Antibody substitutions against a DUF5666 protein

The target is a DUF5666 domain-containing protein from Chloroflexota, possibly a single domain of it: MANSEGPVLLSGGKTVAVAGTAEAIVSASRRVKSVVIIAKSGNTNRVYVGGADVNSATNGGLSAGQSVTIESVEWLDLADIYLNVGFNGEGVDFYAVKA

The starting binder is an antibody Fv: VH: QVQLVQSGAEVKKPGASVKVSCKASGYTFTDYHTSWVRQAPGQGLEWMGVINKDGGTRYAQKLQGRVTMTTDTSTSTAYMELRSLRSDDTAVYYCARLDDIRFDVWGQGTTVTVSS VL: DIQMTQSPSSLSASVGDRVTITCRASEDVGGELSWYQQKPGKAPKLLIYAADTLETGVPSRFSGSGSGTDFTLTISSLQPEDFATYYCQQSFSGFTFGQGTKLEIK

Folding the sequences together gives this model.
């Protein structure tokens, strides 16, 4: 018996393996209504959040501990959210509400 | 007032180590990174590394293996130790406060002289 | 590590001149670029951060521009107190400095 009541909260993290290269925050497609993305407190430099072409010129990025919320009226796919960093192993934590 | 006060000048022989202290006051020490920058006589600024507000470190590639940066949060003091000193390590050593973008507050500098 | 190259290494100018100093990064640093002024025997002083944002208390004759790999510091009308060495510094990956530009009185 399937049960779809209420929002299901999921959480995760992503560290960028290759600095200077945009990497998706998840490896598999996941539809969500919203996500809060939080730069890890141990980051030295800023992390840049965006689409597959994100880099340090795309926006101002997130300092350690800063966050951004991304929401959609219908849904968004976590696999379409990318990170770029200046140093390997820097990244984010995230919390999302499933669609 | 925000300030960084460094330990006094040092004279060392090649092969020795030096440890410079940097005492912060006037701000919440654990809200900022602390970075170290050196300047050889007549030369430019050289970034040495950073100790993050949570204690993690990143060092300039040139100094990997020879430098250690630490903090004592109970005294709001940062330390930089440079080992296996050579004559070309003669420089003024600065600590600076860093919020992951810019060095907005600098210490007065500590002269380290390495000579035989 | 990202290399920062400044141009020129030195220049001579007169009070009232407009001066431009350039900085090139070996890799794209976006807008993560700061400018510092240093006078002999003193610690560096922050002038500009985020490529074009003036630090509090810095005179408006200083301005910065650029993004990516090419950046410029401009002093619109030199004053006697502006003769110093100027450094750019990237903050995308670590915090490396350019080699400096010495601005001398003509």
């Amino acid at each position: 018996m399937a049960n779809s009541e209420g929002p299901v909260l999921l959480s995760g993290g992503k560290t960028v393996a290759v600095a200077g290269t945009a990497e998706a925050i998840v490896s598999a497609s996941r539809r969500v209504k919203s996500v809060v993305i939080i730069a890890k407190s141990g980051n030295t430099n800023r992390v840049y959040v965006g689409g597959a072409d994100v880099n340090s010129a795309t926006n101002g990025g997130l300092s350690a501990g800063q966050s951004v919320t991304i929401e959609s009226v219908e849904w968004l796919d976590l696999a379409d959210i990318y990170l770029n960093v200046g140093f390997n192993g820097e990244g984010v934590d995230f919390y999302a509400v499933k669609a | 007032q925000v300030q960084l006060v460094q330990s006094g000048a040092e004279v060392k022989k090649p092969g020795a180590s030096v440890k410079v202290s940097c005492k912060a006051s006037g701000y919440t020490f654990t809200d900022y990174h602390t970075s170290w920058v050196r300047q050889a006589p007549g030369q430019g600024l050289e970034w040495m590394g950073v100790i993050n507000k949570d204690g993690g470190t990143r060092y300039a590639q040139k100094l990997q293996g020879r430098v250690t940066m630490t903090t004592d949060t109970s005294t709001s003091t940062a330390y930089m130790e440079l080992r296996s000193l050579r004559s070309d390590d003669t420089a003024v050593y600065y600590c600076a406060r860093l919020d992951d973008i810019r060095f907005d507050v600098w210490g007065q500098g500590t002269t380290v002289t390495v000579s035989s | 590590d990202i290399q920062m190259t400044q141009s020129p290494s030195s220049l001579s100018a007169s009070v009232g001149d407009r001066v431009t100093i350039t900085c090139r990064a070996s890799e794209d640093v976006g807008g993560e670029l700061s400018w510092y002024q240093q006078k002999p025997g003193k610690a560096p002083k922050l002038l500009i951060y985020a490529a074009d944002t003036l630090e509090t208390g810095v005179p408006s004759r200083f301005s910065g521009s650029g993004s990516g790999t090419d950046f410029t510091l401009t002093i619109s009308s030199l004053q006697p107190e502006d003769f110093a060495t100027y450094y750019c510094q990237q903050s995308f990956s670590g915090f490396t400095f350019g080699q400096g530009t010495k601005l001398e009185i003509k």

The site consists mostly of loops, including target G42 to R46, S56, S63, G86 and F87, with Y48, V85 and E90 on strands. Binder residues are marked heavy or light and numbered sequentially along each chain; all others belong to the target. Every structure and outcome here is computed, and none is measured.

Problem: Light F92 rests against target Y48, S56, V85 and G86, and light S93 hydrogen-bonds to the G86 backbone. Does light F92->R/S93->L help or hurt?

Solution: It hurts predicted binding badly. No reliable pose emerges, so contacts cannot tell us why. The starting design remains the current lead.

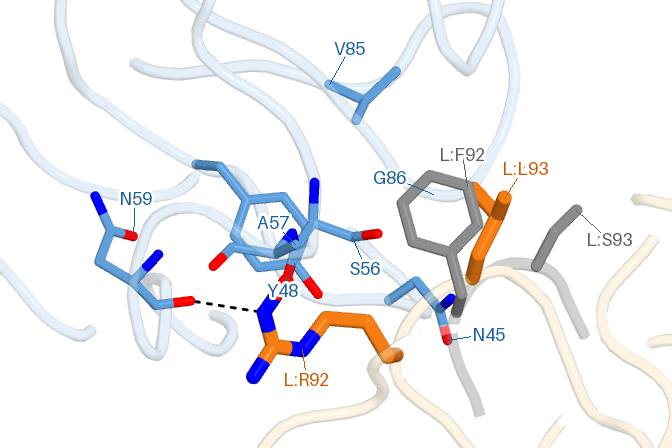
Light F92->R/S93->L near target Y48, S56 and G86, with old side chains gray, new ones orange and target residues blue. Here and below, any dashes link polar atoms that lie close in one sampled model; a bond that most other predictions lack is treated as absent in the text.

Problem: The backbone of light S91 hydrogen-bonds to target N45. Say what light S91->T does to the interaction.

Solution: It tightens the modelled interaction, and this mutant becomes the current lead. The same bond persists, leaving the gain unexplained.

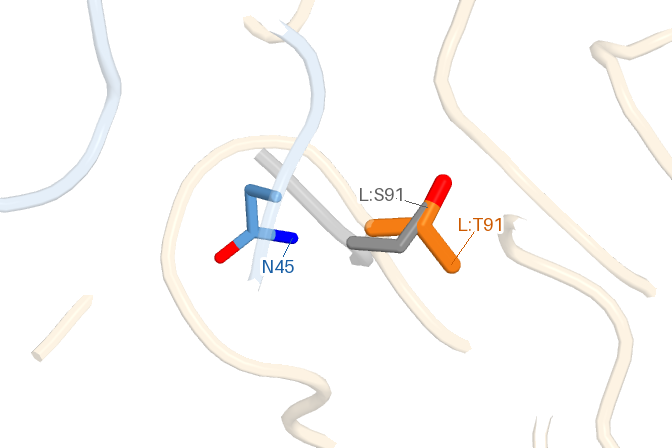
Light S91->T beside target N45.

Problem: Heavy I101 leans on target R46, while light F92 touches N45, Y48, S56, V85 and G86. If heavy I101->G/light F92->R were made, would binding suffer?

Solution: No, predicted binding improves, and both substitutions are kept. Heavy G101 has no lasting target contact. Light R92 still lies against Y48 and adds hydrogen bonds to S56, N84 and the V85 backbone. Arginine plausibly suits this patch because its long stem packs while its tip donates hydrogen bonds. Elsewhere, heavy H33 gains contact with G42 and T44, and heavy W47 with F87, while heavy N52 and R58 leave T44.

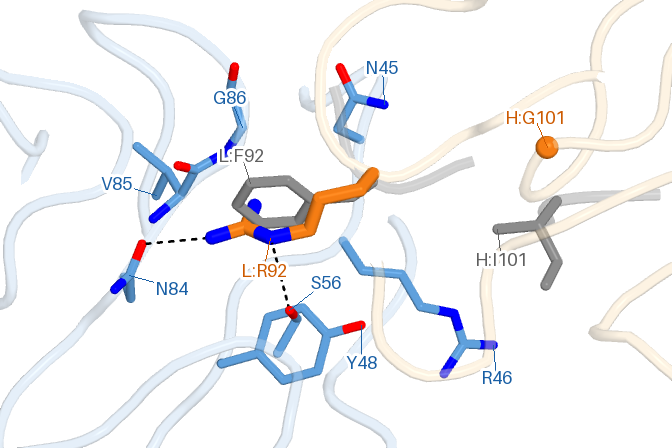
Heavy I101->G/light F92->R near target R46, Y48, S56 and N84.

Problem: Heavy D54 hydrogen-bonds to target S41 and the G42 backbone, and the light G94 backbone bonds to N45. Can you tell how binding shifts, if at all, with heavy D54->N/light G94->S?

Solution: It shifts sharply downward in the prediction. Heavy N54 keeps only the S41 bond, and light S94 loses N45 and merely grazes F87. Either substitution could be responsible, and neither is kept.

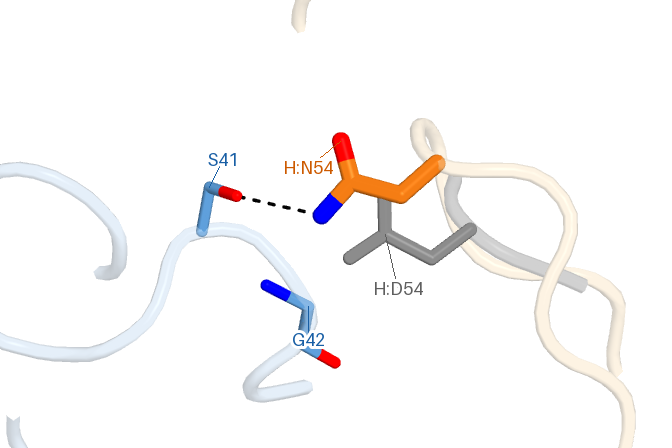
Heavy D54->N beside target S41 and G42.

Problem: Take heavy D54 alone, with its bonds to target S41 and G42. Does heavy D54->R help or hurt?

Solution: It hurts modelled binding greatly. Arginine still bonds to S41 and touches G42, but like asparagine it loses the G42 backbone bond. A short, acidic side chain may fit this loop better.

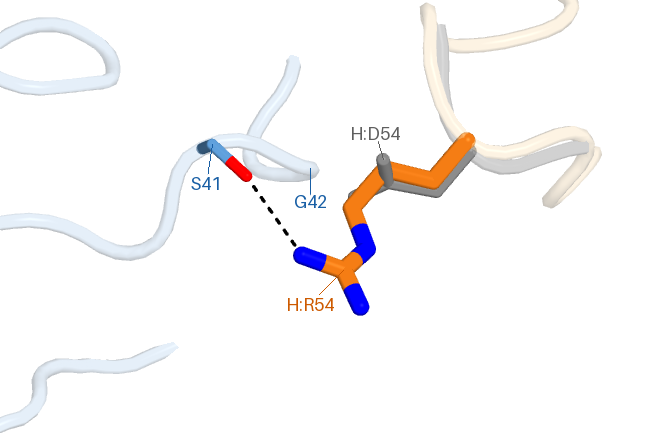
Heavy D54->R beside target S41 and G42.

Problem: Light G94 reaches target N45 through its backbone. Say what light G94->A does to the interaction.

Solution: It greatly loosens the predicted interaction, leaving no dependable pose. Since only a methyl group is added, the loop may need glycine's small size or backbone freedom.

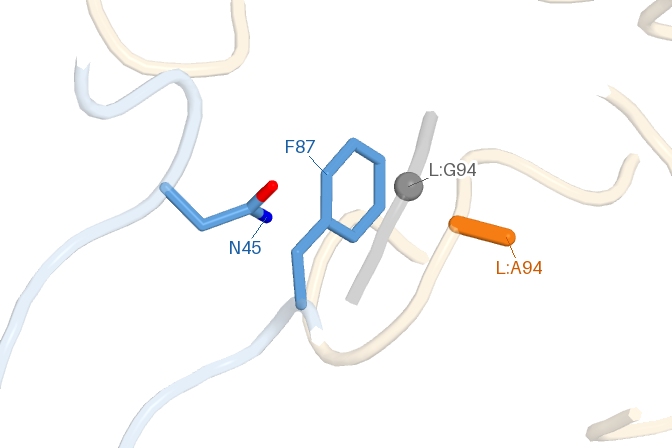
Light G94->A near target N45 and F87.

Problem: Heavy L98 just brushes target T44, as light V29 does S56. With heavy L98->I/light V29->A, would binding suffer?

Solution: Yes, predicted binding suffers severely, and the binder's placement is uncertain. These residues may support their own loops, but we cannot separate their effects.

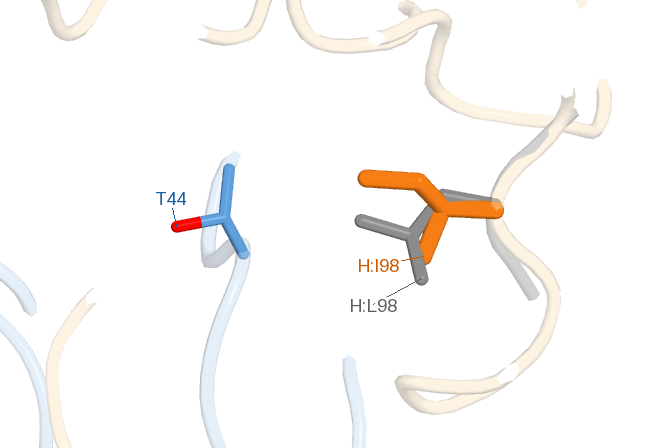
Heavy L98->I beside target T44.

Problem: Light T91 bonds through its backbone to target N45, and light S93 bonds to the G86 backbone. How does binding shift, if at all, with light T91->S/S93->L?

Solution: Computed binding shifts upward, giving a new current lead. Light S91 keeps its bond, light L93 nestles against A19 and G86, and light G94 gains a backbone-to-backbone bond with G86. Leucine plausibly suits the nonpolar A19. Notice that this mutant differs from our first only by heavy I101->G, so that glycine makes the difference in this background, perhaps by relieving crowding.

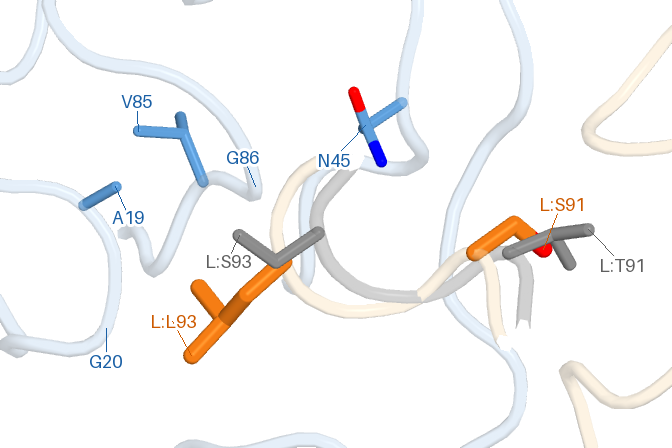
Light T91->S/S93->L near target A19, N45 and G86.

Problem: Heavy D100 forms a salt bridge with target R46, and light R92 engages Y48, S56, N84 and V85. Does heavy D100->E/light R92->M help or hurt?

Solution: It hurts predicted binding badly. Heavy E100 preserves the salt bridge, but light M92 touches only S56. Methionine's lack of a polar tip is the likelier cause, though the pairing prevents certainty.

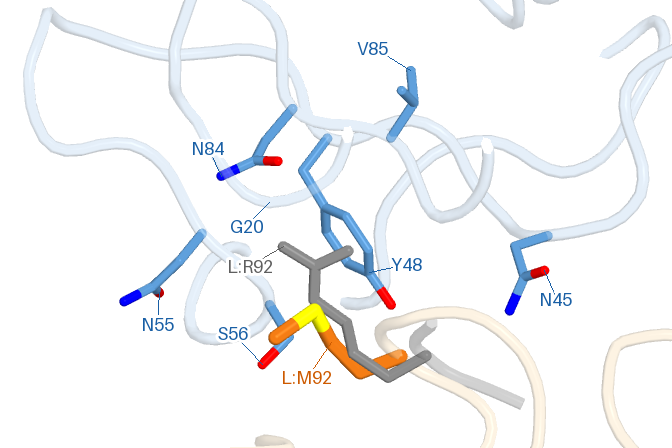
Light R92->M near target Y48, S56 and N84.

Problem: Light R92 lies against target Y48 and bonds to S56, N84 and V85. Say what light R92->S alone does to the interaction.

Solution: It loosens the modelled interaction drastically. Serine retains the S56 bond but seems too short to reach the rest.

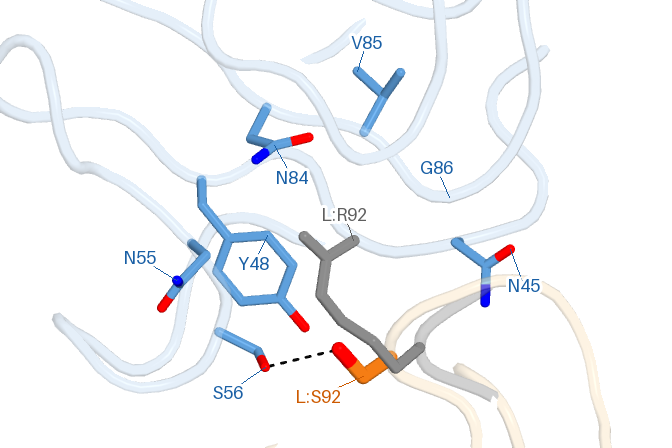
Light R92->S near target Y48, S56 and V85.

Problem: Heavy H33 contacts target G42, T44 and the N43 backbone, while heavy D100 pairs with R46. If heavy H33->R/D100->K were made, would binding suffer?

Solution: Yes, computed binding suffers greatly, with no trustworthy pose. Lysine probably repels R46, and the new arginine may also crowd the target loop.

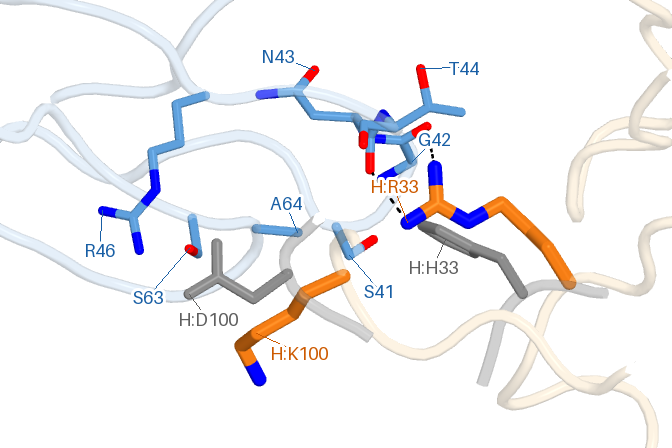
Heavy H33->R/D100->K near target G42, N43, T44 and R46.

Problem: Light R92 spans target Y48, S56, N84 and V85, and the light G94 backbone bonds to N45 and G86. Can you tell how binding shifts with light R92->L/G94->T?

Solution: It shifts far downward in the prediction, and no convincing complex forms. Leucine cannot supply arginine's side-chain hydrogen bonds, and branched threonine may strain the loop.

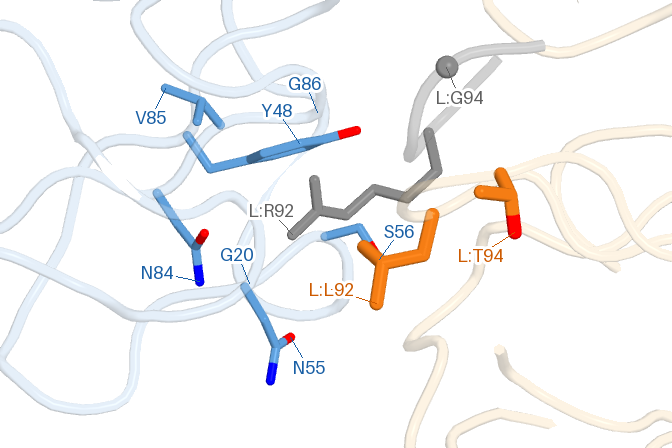
Light R92->L/G94->T near target Y48, N84 and G86.

Problem: Heavy D100 pairs with target R46 and touches S63, while light V29 skims S56. Does heavy D100->T/light V29->Y help or hurt?

Solution: It hurts modelled binding severely. Heavy T100 scarcely reaches R46. The light Y29 backbone bonds to S56, but light D28 loses its bonds there. Losing the heavy chain's salt bridge may matter, even though light E32 gains one with R46.

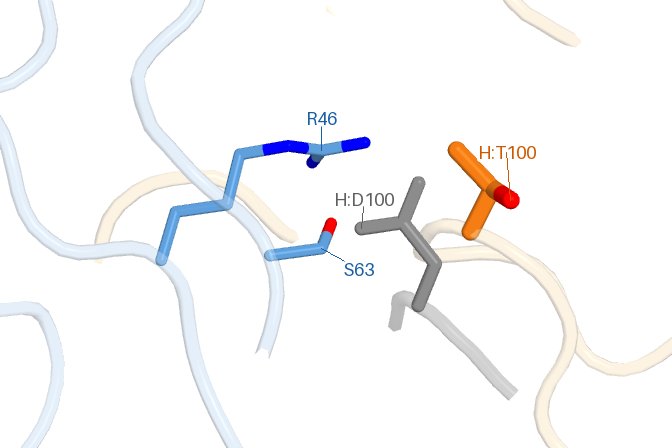
Heavy D100->T beside target R46 and S63.

Problem: Return to light R92 and its partners, target Y48, S56, N84 and V85. Say what light R92->N does to the interaction.

Solution: It greatly loosens the predicted interaction. Asparagine, like serine, bonds only to S56, suggesting that polarity without reach is insufficient.

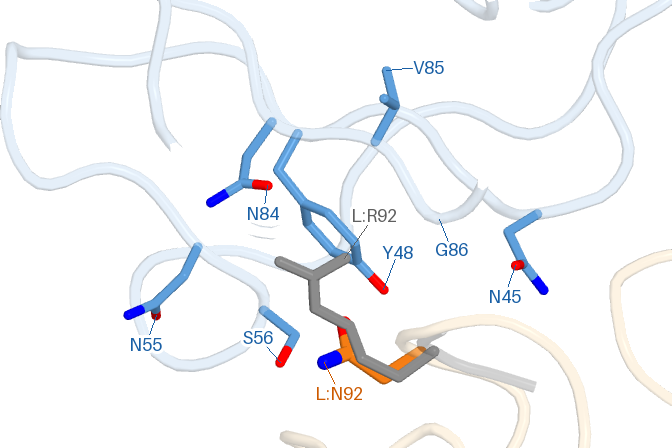
Light R92->N near target Y48, S56 and N84.

Problem: Light G30 grazes target S56, and light G94 bonds to N45 and G86. With light G30->N/G94->R, would binding suffer?

Solution: Yes, predicted binding suffers badly. Yet light N30 gains a bond to Y48, and light R94 keeps the backbone bonds while touching F87. The cost may lie elsewhere: heavy H33 loses its packing with G42, heavy D100 leaves S63, and light D28 loses its backbone bond to S56.

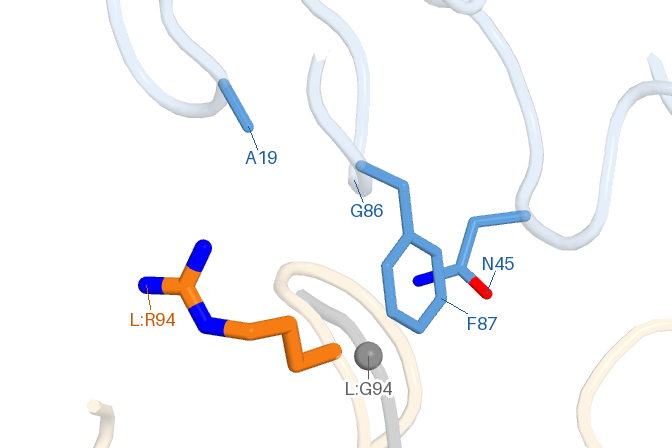
Light G94->R near target N45, G86 and F87.

Problem: In the current lead, heavy D54 only brushes target S41 and G42, while light R92 bonds to S56, N84 and V85. How does binding shift, if at all, with heavy D54->L/light R92->F?

Solution: Computed binding shifts steeply downward. Heavy L54 rests on G42, and light F92 on Y48, N55 and S56. Packing apparently cannot replace arginine's hydrogen bonds, although removing the aspartate may also contribute.

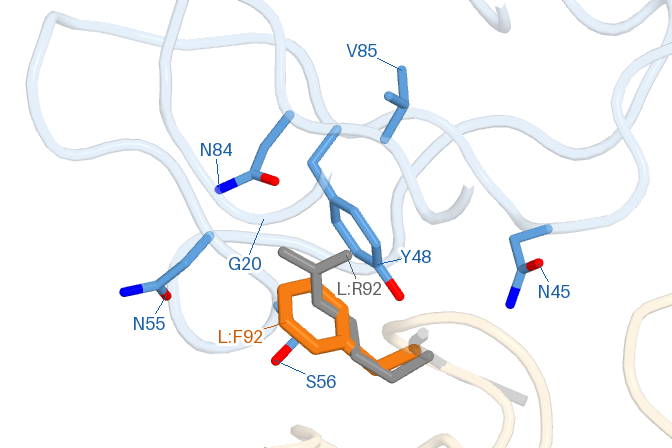
Light R92->F near target Y48, N55 and S56.

The best design overall carries heavy I101->G/light F92->R/light S93->L, with light 91 back to serine. It has a confidently modelled interface and is predicted to bind far better than the start: VH: QVQLVQSGAEVKKPGASVKVSCKASGYTFTDYHTSWVRQAPGQGLEWMGVINKDGGTRYAQKLQGRVTMTTDTSTSTAYMELRSLRSDDTAVYYCARLDDGRFDVWGQGTTVTVSS VL: DIQMTQSPSSLSASVGDRVTITCRASEDVGGELSWYQQKPGKAPKLLIYAADTLETGVPSRFSGSGSGTDFTLTISSLQPEDFATYYCQQSRLGFTFGQGTKLEIK

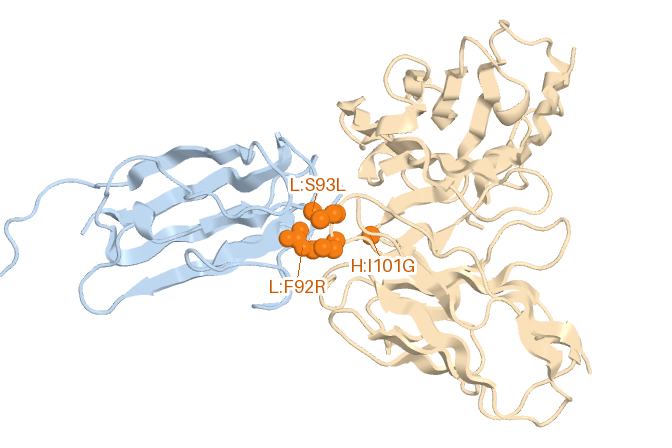
The final complex, with the target pale blue, the binder pale orange and side chains that differ from the start as orange spheres.

What, then, does this target want? The predictions favor an interface built around light CDR3. They prefer arginine at light 92, long enough to lie against target Y48 and bond to S56, N84 and V85. They accommodate leucine at light 93 against A19 when heavy 101 is glycine. They also favor glycine at light 94, whose backbone meets N45 and G86; every mutant replacing it fares far worse, though only alanine is tried alone.

On the heavy chain, the favored design keeps acidic D100 opposite target R46, basic R58 opposite target E90, and H33 and D54 beside the target loop from S41 to T44. The predictions discourage short or nonpolar side chains at light 92, arginine at heavy 54 and, less certainly, loss of the negative charge at heavy 100. They also show that a substitution's value depends on the rest of the binder, so a combination that fails in one background can succeed in another.